Side-chain substitutions in a minibinder against a CBS-domain protein

The starting design was a 64-residue minibinder that laid its second and third helices against a putative signal transduction protein with CBS domains from Chromatiaceae. All structures and binding outcomes described here were produced by a model, and none was measured.

Target sequence: MRYLNVGELVRSQETISLGPQSSVQEAAELMAAHRVGAIPVVDAGKLVGLFTERDLLNRVVAKRLQPVDVLLSAVMTERPISVEPGVSLVEGLGIMSENGFRHLPVLAENRVLGVLSCRDIPPDYWIMRDHWIAAREKPSLAMR

Starting design: MSEKTRKLRERLLKLIEEDDSEEMKMVRESYIRMKEKGYSEKRIFKALVRFSAFVLGEPENINL

The binder's second helix ran along the target from R119 to I127. Its third helix covered part of the same stretch and extended to the target's M96, S97, C118 and D130. Each new design was made from, and compared with, the best one so far, called the working design.

The first design changed R to Q at position 50, in the third helix, where arginine lay against the target's W126 and formed a salt bridge with D130, close to the like-charged R129. Predicted affinity fell sharply. The model could not place the variant reliably, which suggested that the starting interface depended on the arginine, perhaps for its salt bridge.

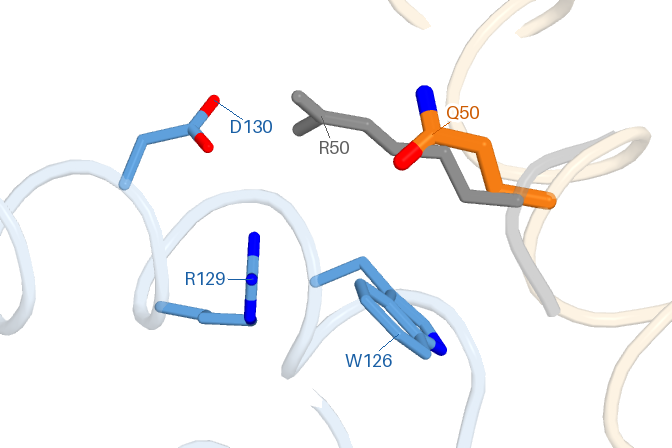
R to Q at position 50, overlaid on the earlier pose, with the old side chain gray, the new one orange and target W126, R129 and D130 blue. The close-ups each come from a single predicted structure, whose polar contacts are dashed; some don't hold up in repeat predictions, and the text doesn't count them.

Two substitutions in the second helix followed, E to P at position 29 and R to F at position 33. The glutamate had no steady target contact, while the arginine paired with the target's D124 near its R2. The design was far less likely to bind, by the model, and had no dependable pose. Proline may have distorted the helix, or the lost salt bridge may have mattered, but the two effects could not be separated.

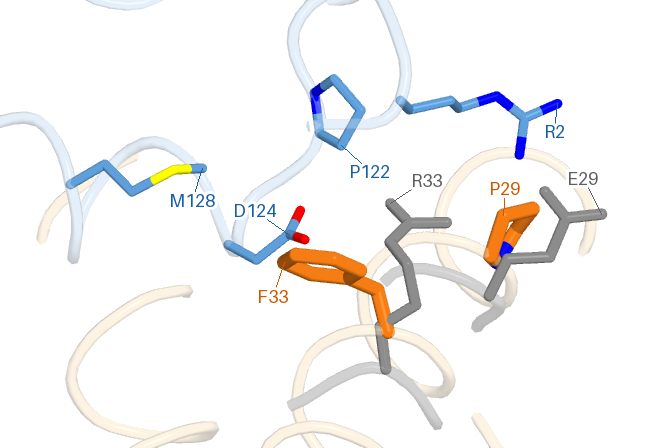
E to P at position 29 and R to F at position 33, overlaid on the earlier pose, with target R2, P122, D124 and M128.

Substituting R to M at position 50 again removed the arginine that met the target's W126 and D130. This design underperformed badly in silico, and its placement was uncertain. Methionine is long and flexible but uncharged, so nonpolar bulk was apparently not enough in this setting.

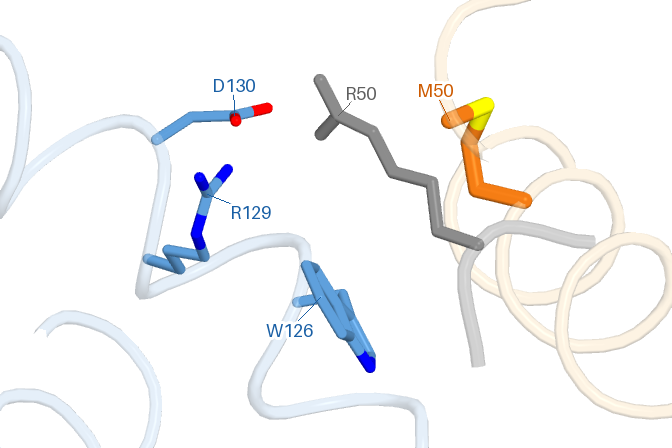
R to M at position 50, overlaid on the earlier pose, with target W126, R129 and D130.

The next design changed F to K at position 54, whose ring sat among the target's L93, M96, S97, C118 and W126. It was a much poorer predicted binder. No clear pose emerged, probably because a charged amine was ill suited to this largely nonpolar patch.

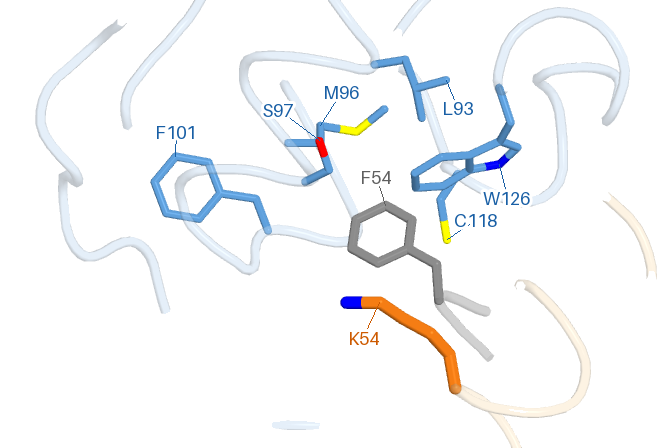
F to K at position 54, overlaid on the earlier pose, with target L93, M96, S97, F101, C118 and W126.

In the second helix, M to Y at position 34 replaced a side chain that rested on the target's D124 and I127. Predicted affinity dropped steeply, and the model settled on no arrangement. A rigid aromatic ring may not have fitted where methionine could bend.

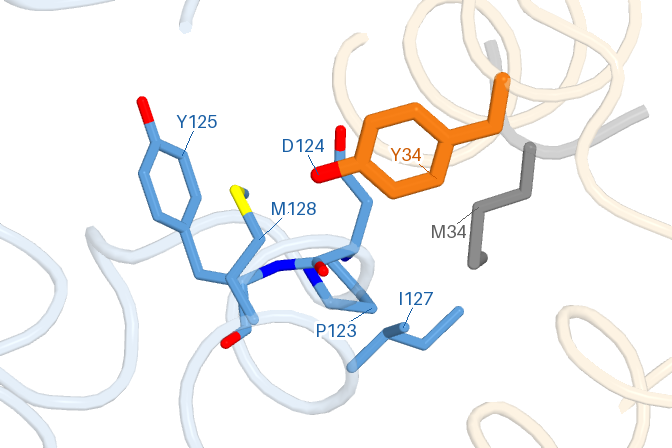
M to Y at position 34, overlaid on the earlier pose, with target P123, D124, Y125, I127 and M128.

R to E at position 33 and R to E at position 50 together reversed the charges that had paired with the target's D124 and D130. By the model, binding became far less likely. There was no reliable pose to inspect. Repulsion from the aspartates was a plausible cause, although neither substitution could be singled out.

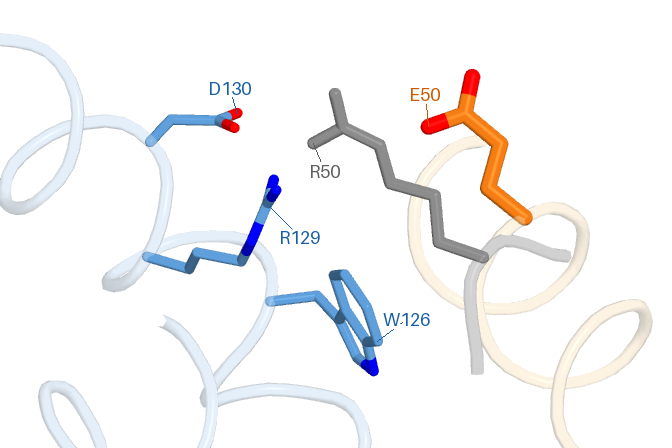
R to E at position 50, overlaid on the earlier pose, with target W126, R129 and D130.

M to L at position 34 put a branched aliphatic residue in place of the methionine touching the target's D124 and I127. The result was a poorer predicted binder, again without a well-defined pose. Taken with the tyrosine result, this suggested a preference for methionine's slender, flexible shape.

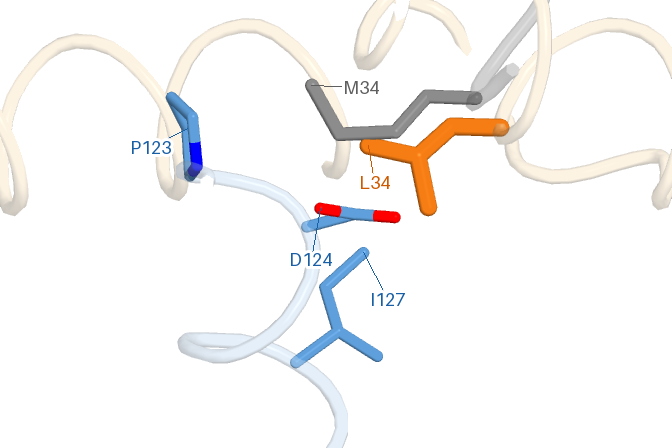
M to L at position 34, with target P123, D124 and I127.

In the third helix, F to W at position 51 enlarged a ring that lay against the target's R119 and P123. Predicted affinity rose, and this became the working design. The tryptophan touched the target's P123 and W126 and made a hydrogen bond to the backbone of I121. The gain probably came from its broader ring and its indole NH, a donor that phenylalanine lacks.

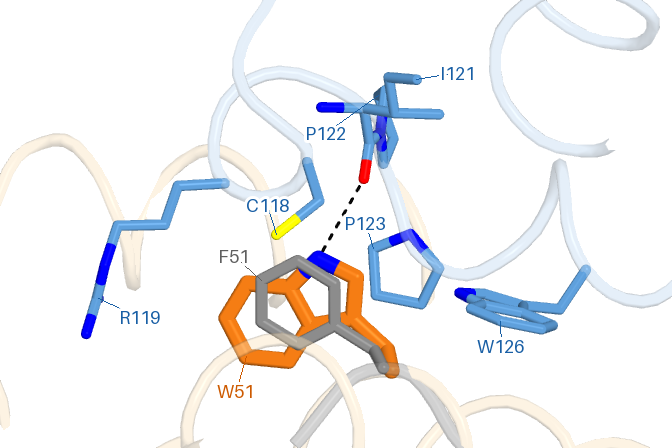
F to W at position 51, with target C118, R119, I121, P122, P123 and W126.

At the binder's C-terminus, L to Y at position 64 altered a residue with no lasting target contact. Predicted affinity was essentially unchanged, and the substitution was not kept. The tyrosine found no steady partner either, which probably explained the lack of effect.

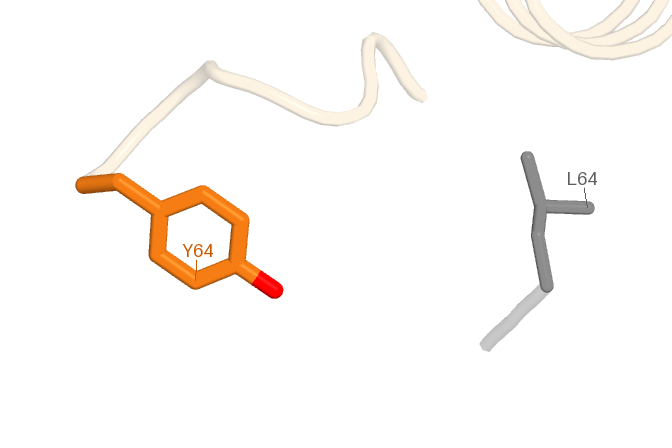
L to Y at position 64, with the old binder overlaid on the new pose and no target residue near enough to draw.

Y to V at position 39 shortened a residue that reached the target's I127 from the loop between the second and third helices. The design underperformed in silico. Valine only grazed I127, so the reach of the larger side chain seemed to matter.

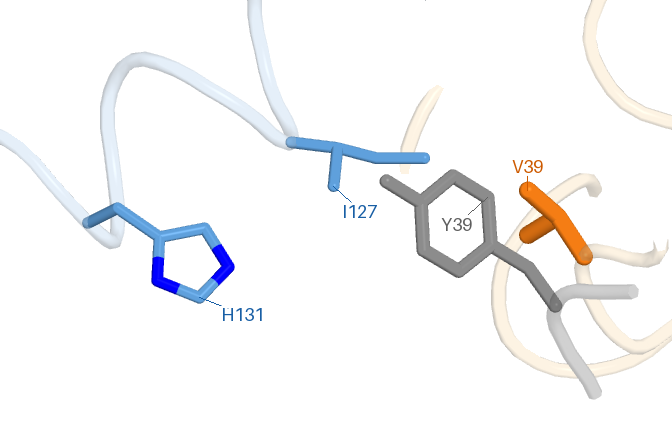
Y to V at position 39, with target I127 and H131.

A to I at position 47 was then combined with F to I at position 54. The alanine had touched the target's I127, and the phenylalanine its M96, S97, R102, C118 and W126. The pair gave a far poorer predicted binder that could not be placed with confidence. Crowding at position 47, loss of the ring at position 54, or both could have been responsible.

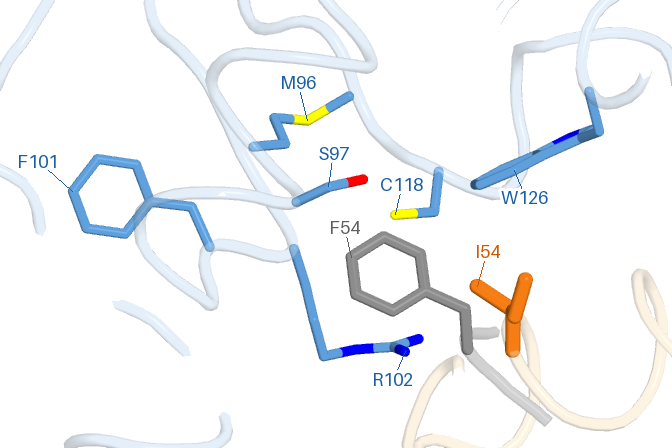
F to I at position 54, with target M96, S97, F101, R102, C118 and W126.

S to Q at position 30 lengthened a second-helix residue that sat against the target's P123 and hydrogen-bonded to both the backbone and side chain of D124. Predicted affinity fell a long way, leaving no trustworthy pose. Glutamine can also form hydrogen bonds, but it was probably too long to make them at such close range.

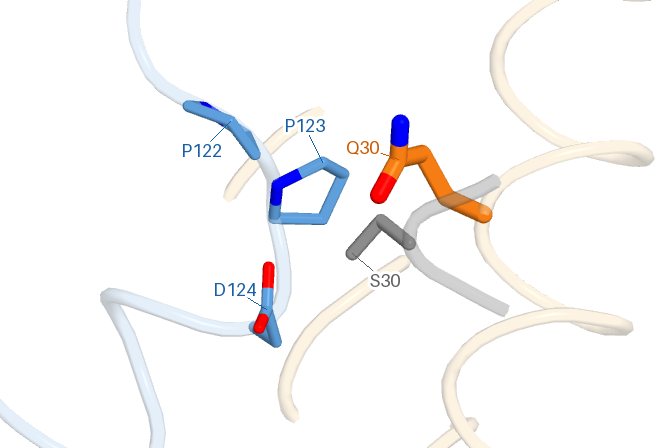
S to Q at position 30, with target P122, P123 and D124.

One helical turn earlier, M to G at position 26 removed a side chain lying across the target's D120, I121 and P122. The model rated this design much less likely to bind. Glycine scarcely reached the target's P122, although the binder's F54 gained a backbone hydrogen bond to the target's R102. Lost packing and glycine's weak helix propensity were both likely costs.

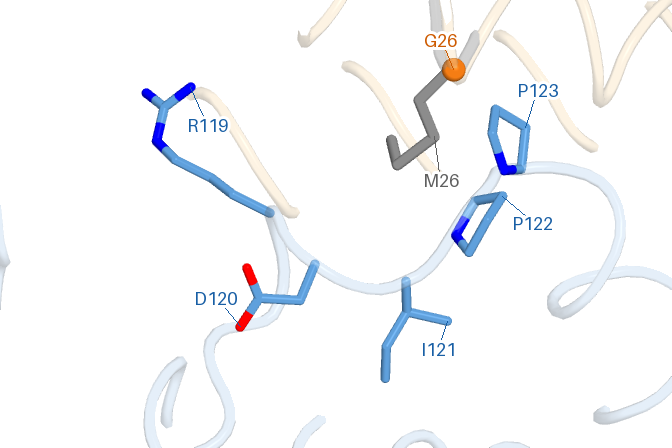
M to G at position 26, with target R119, D120, I121, P122 and P123.

V to W at position 27 replaced a compact residue in contact with the target's P123. The variant heavily underperformed the working design in silico. Its pose was unresolved, but the indole may have been too large to let the second helix lie close to the target.

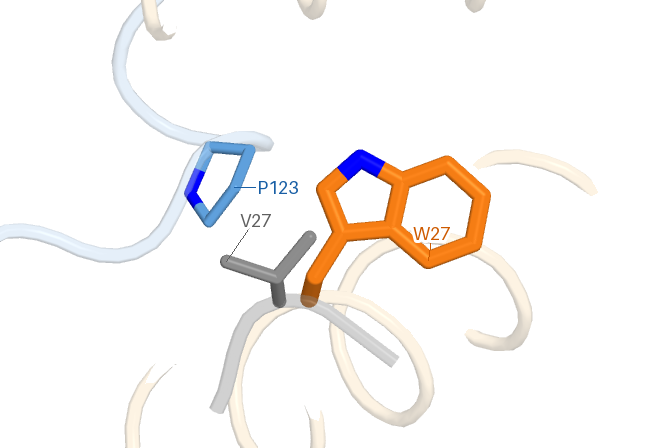
V to W at position 27, with target P123.

Another design paired S to G at position 30 with A to W at position 47. The serine had engaged the target's P123 and D124, and the alanine its I127. Predicted affinity fell markedly, and no convincing placement was found. Glycine lacked the hydrogen-bonding hydroxyl and tryptophan added bulk at a close contact, so either might have caused the decline.

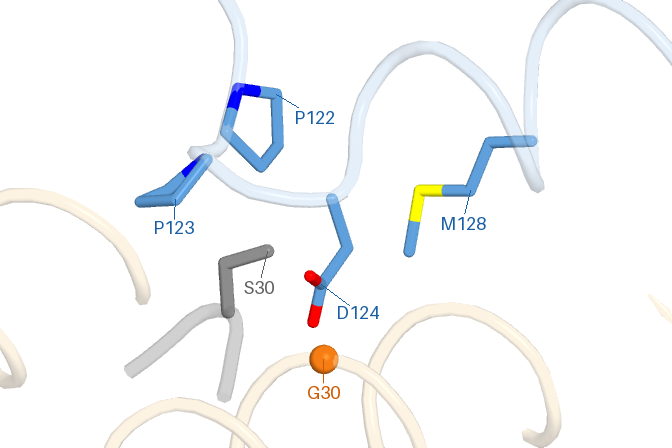
S to G at position 30, with target P122, P123, D124 and M128.

R to Q at position 50 was then made in the working design, which now carried W51. The arginine had again lain on the target's W126 and paired with D130, near R129. This time the design was a better predicted binder, and it became the working design. Glutamine kept the contact with the target's W126 and hydrogen-bonded to D130, while the binder's R43 and K46 formed new salt bridges to that aspartate. The binder's W51 may have anchored the interface well enough for the arginine to be given up, easing repulsion from the target's R129. The same substitution thus had opposite effects in backgrounds that differed only at the neighbouring position.

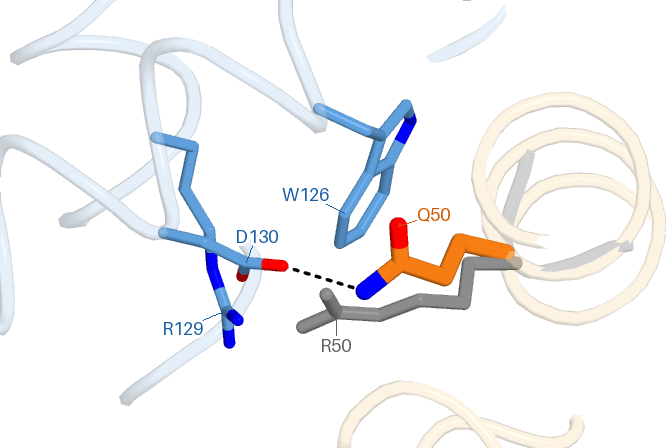
R to Q at position 50, with target W126, R129 and D130.

D to L at position 19 and L to Y at position 64 changed two loop residues, neither in steady contact with the target. The design outperformed the working design in silico, and both substitutions were kept. Neither new residue held a contact, but the interface shifted elsewhere. The binder's E23 and W51 came to rest on the target's R119, and binder M26 gained contact with target P123 while leaving I121. Binder V27 lost its contact with target P123, and binder R43 its salt bridge to target D130. These shifts did not clearly explain the gain. The tyrosine had been neutral alone, but in an earlier background, so neither substitution could be given the credit.

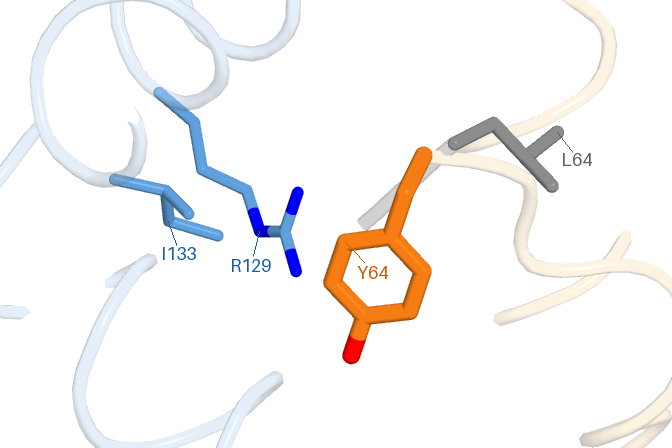
L to Y at position 64, with the old binder overlaid on the new pose, and target R129 and I133.

This design was the best overall, a far better predicted binder than the start, with a confidently modelled interface. It carried D to L at position 19, R to Q at position 50, F to W at position 51 and L to Y at position 64.

Final design: MSEKTRKLRERLLKLIEELDSEEMKMVRESYIRMKEKGYSEKRIFKALVQWSAFVLGEPENINY

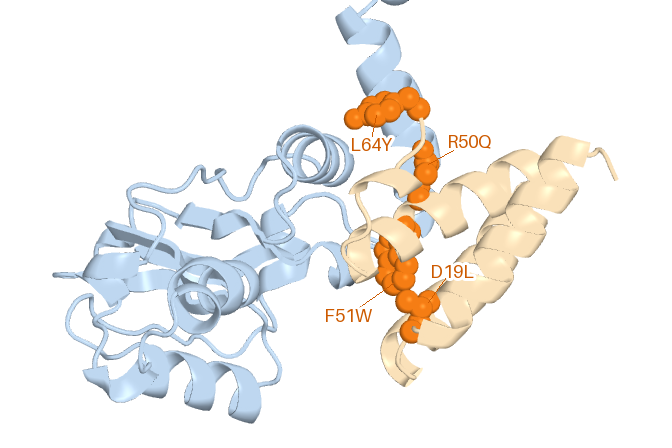
The whole final complex, with the target pale blue, the binder pale orange and the side chains that differ from the start as orange spheres.

Against this target, the predictions favored two helices fitted closely around the stretch from C118 to D130. On the binder's third helix, they favored tryptophan at position 51, covering the target's R119, P123 and W126 and bonding to the I121 backbone, and phenylalanine at position 54, on the patch around the target's M96, C118 and W126. Neutral, polar glutamine was preferred at position 50 only once W51 was present, with the binder's K46 supplying a positive charge for the target's D130.

On the second helix, the predictions favored a small hydrogen-bonding serine at position 30, facing the target's D124, between flexible methionines at positions 26 and 34. In the adjoining loop, tyrosine at position 39 gave the reach to meet the target's I127. Arginine at position 33 and alanine at position 47 also seemed worth keeping, though they were changed only alongside other residues. The changes to avoid, by the model, were added bulk at positions 27, 30 and 34, branching at 34, shortened side chains at 26 and 39, a positive charge at 54, and acidic residues opposite the target's aspartates.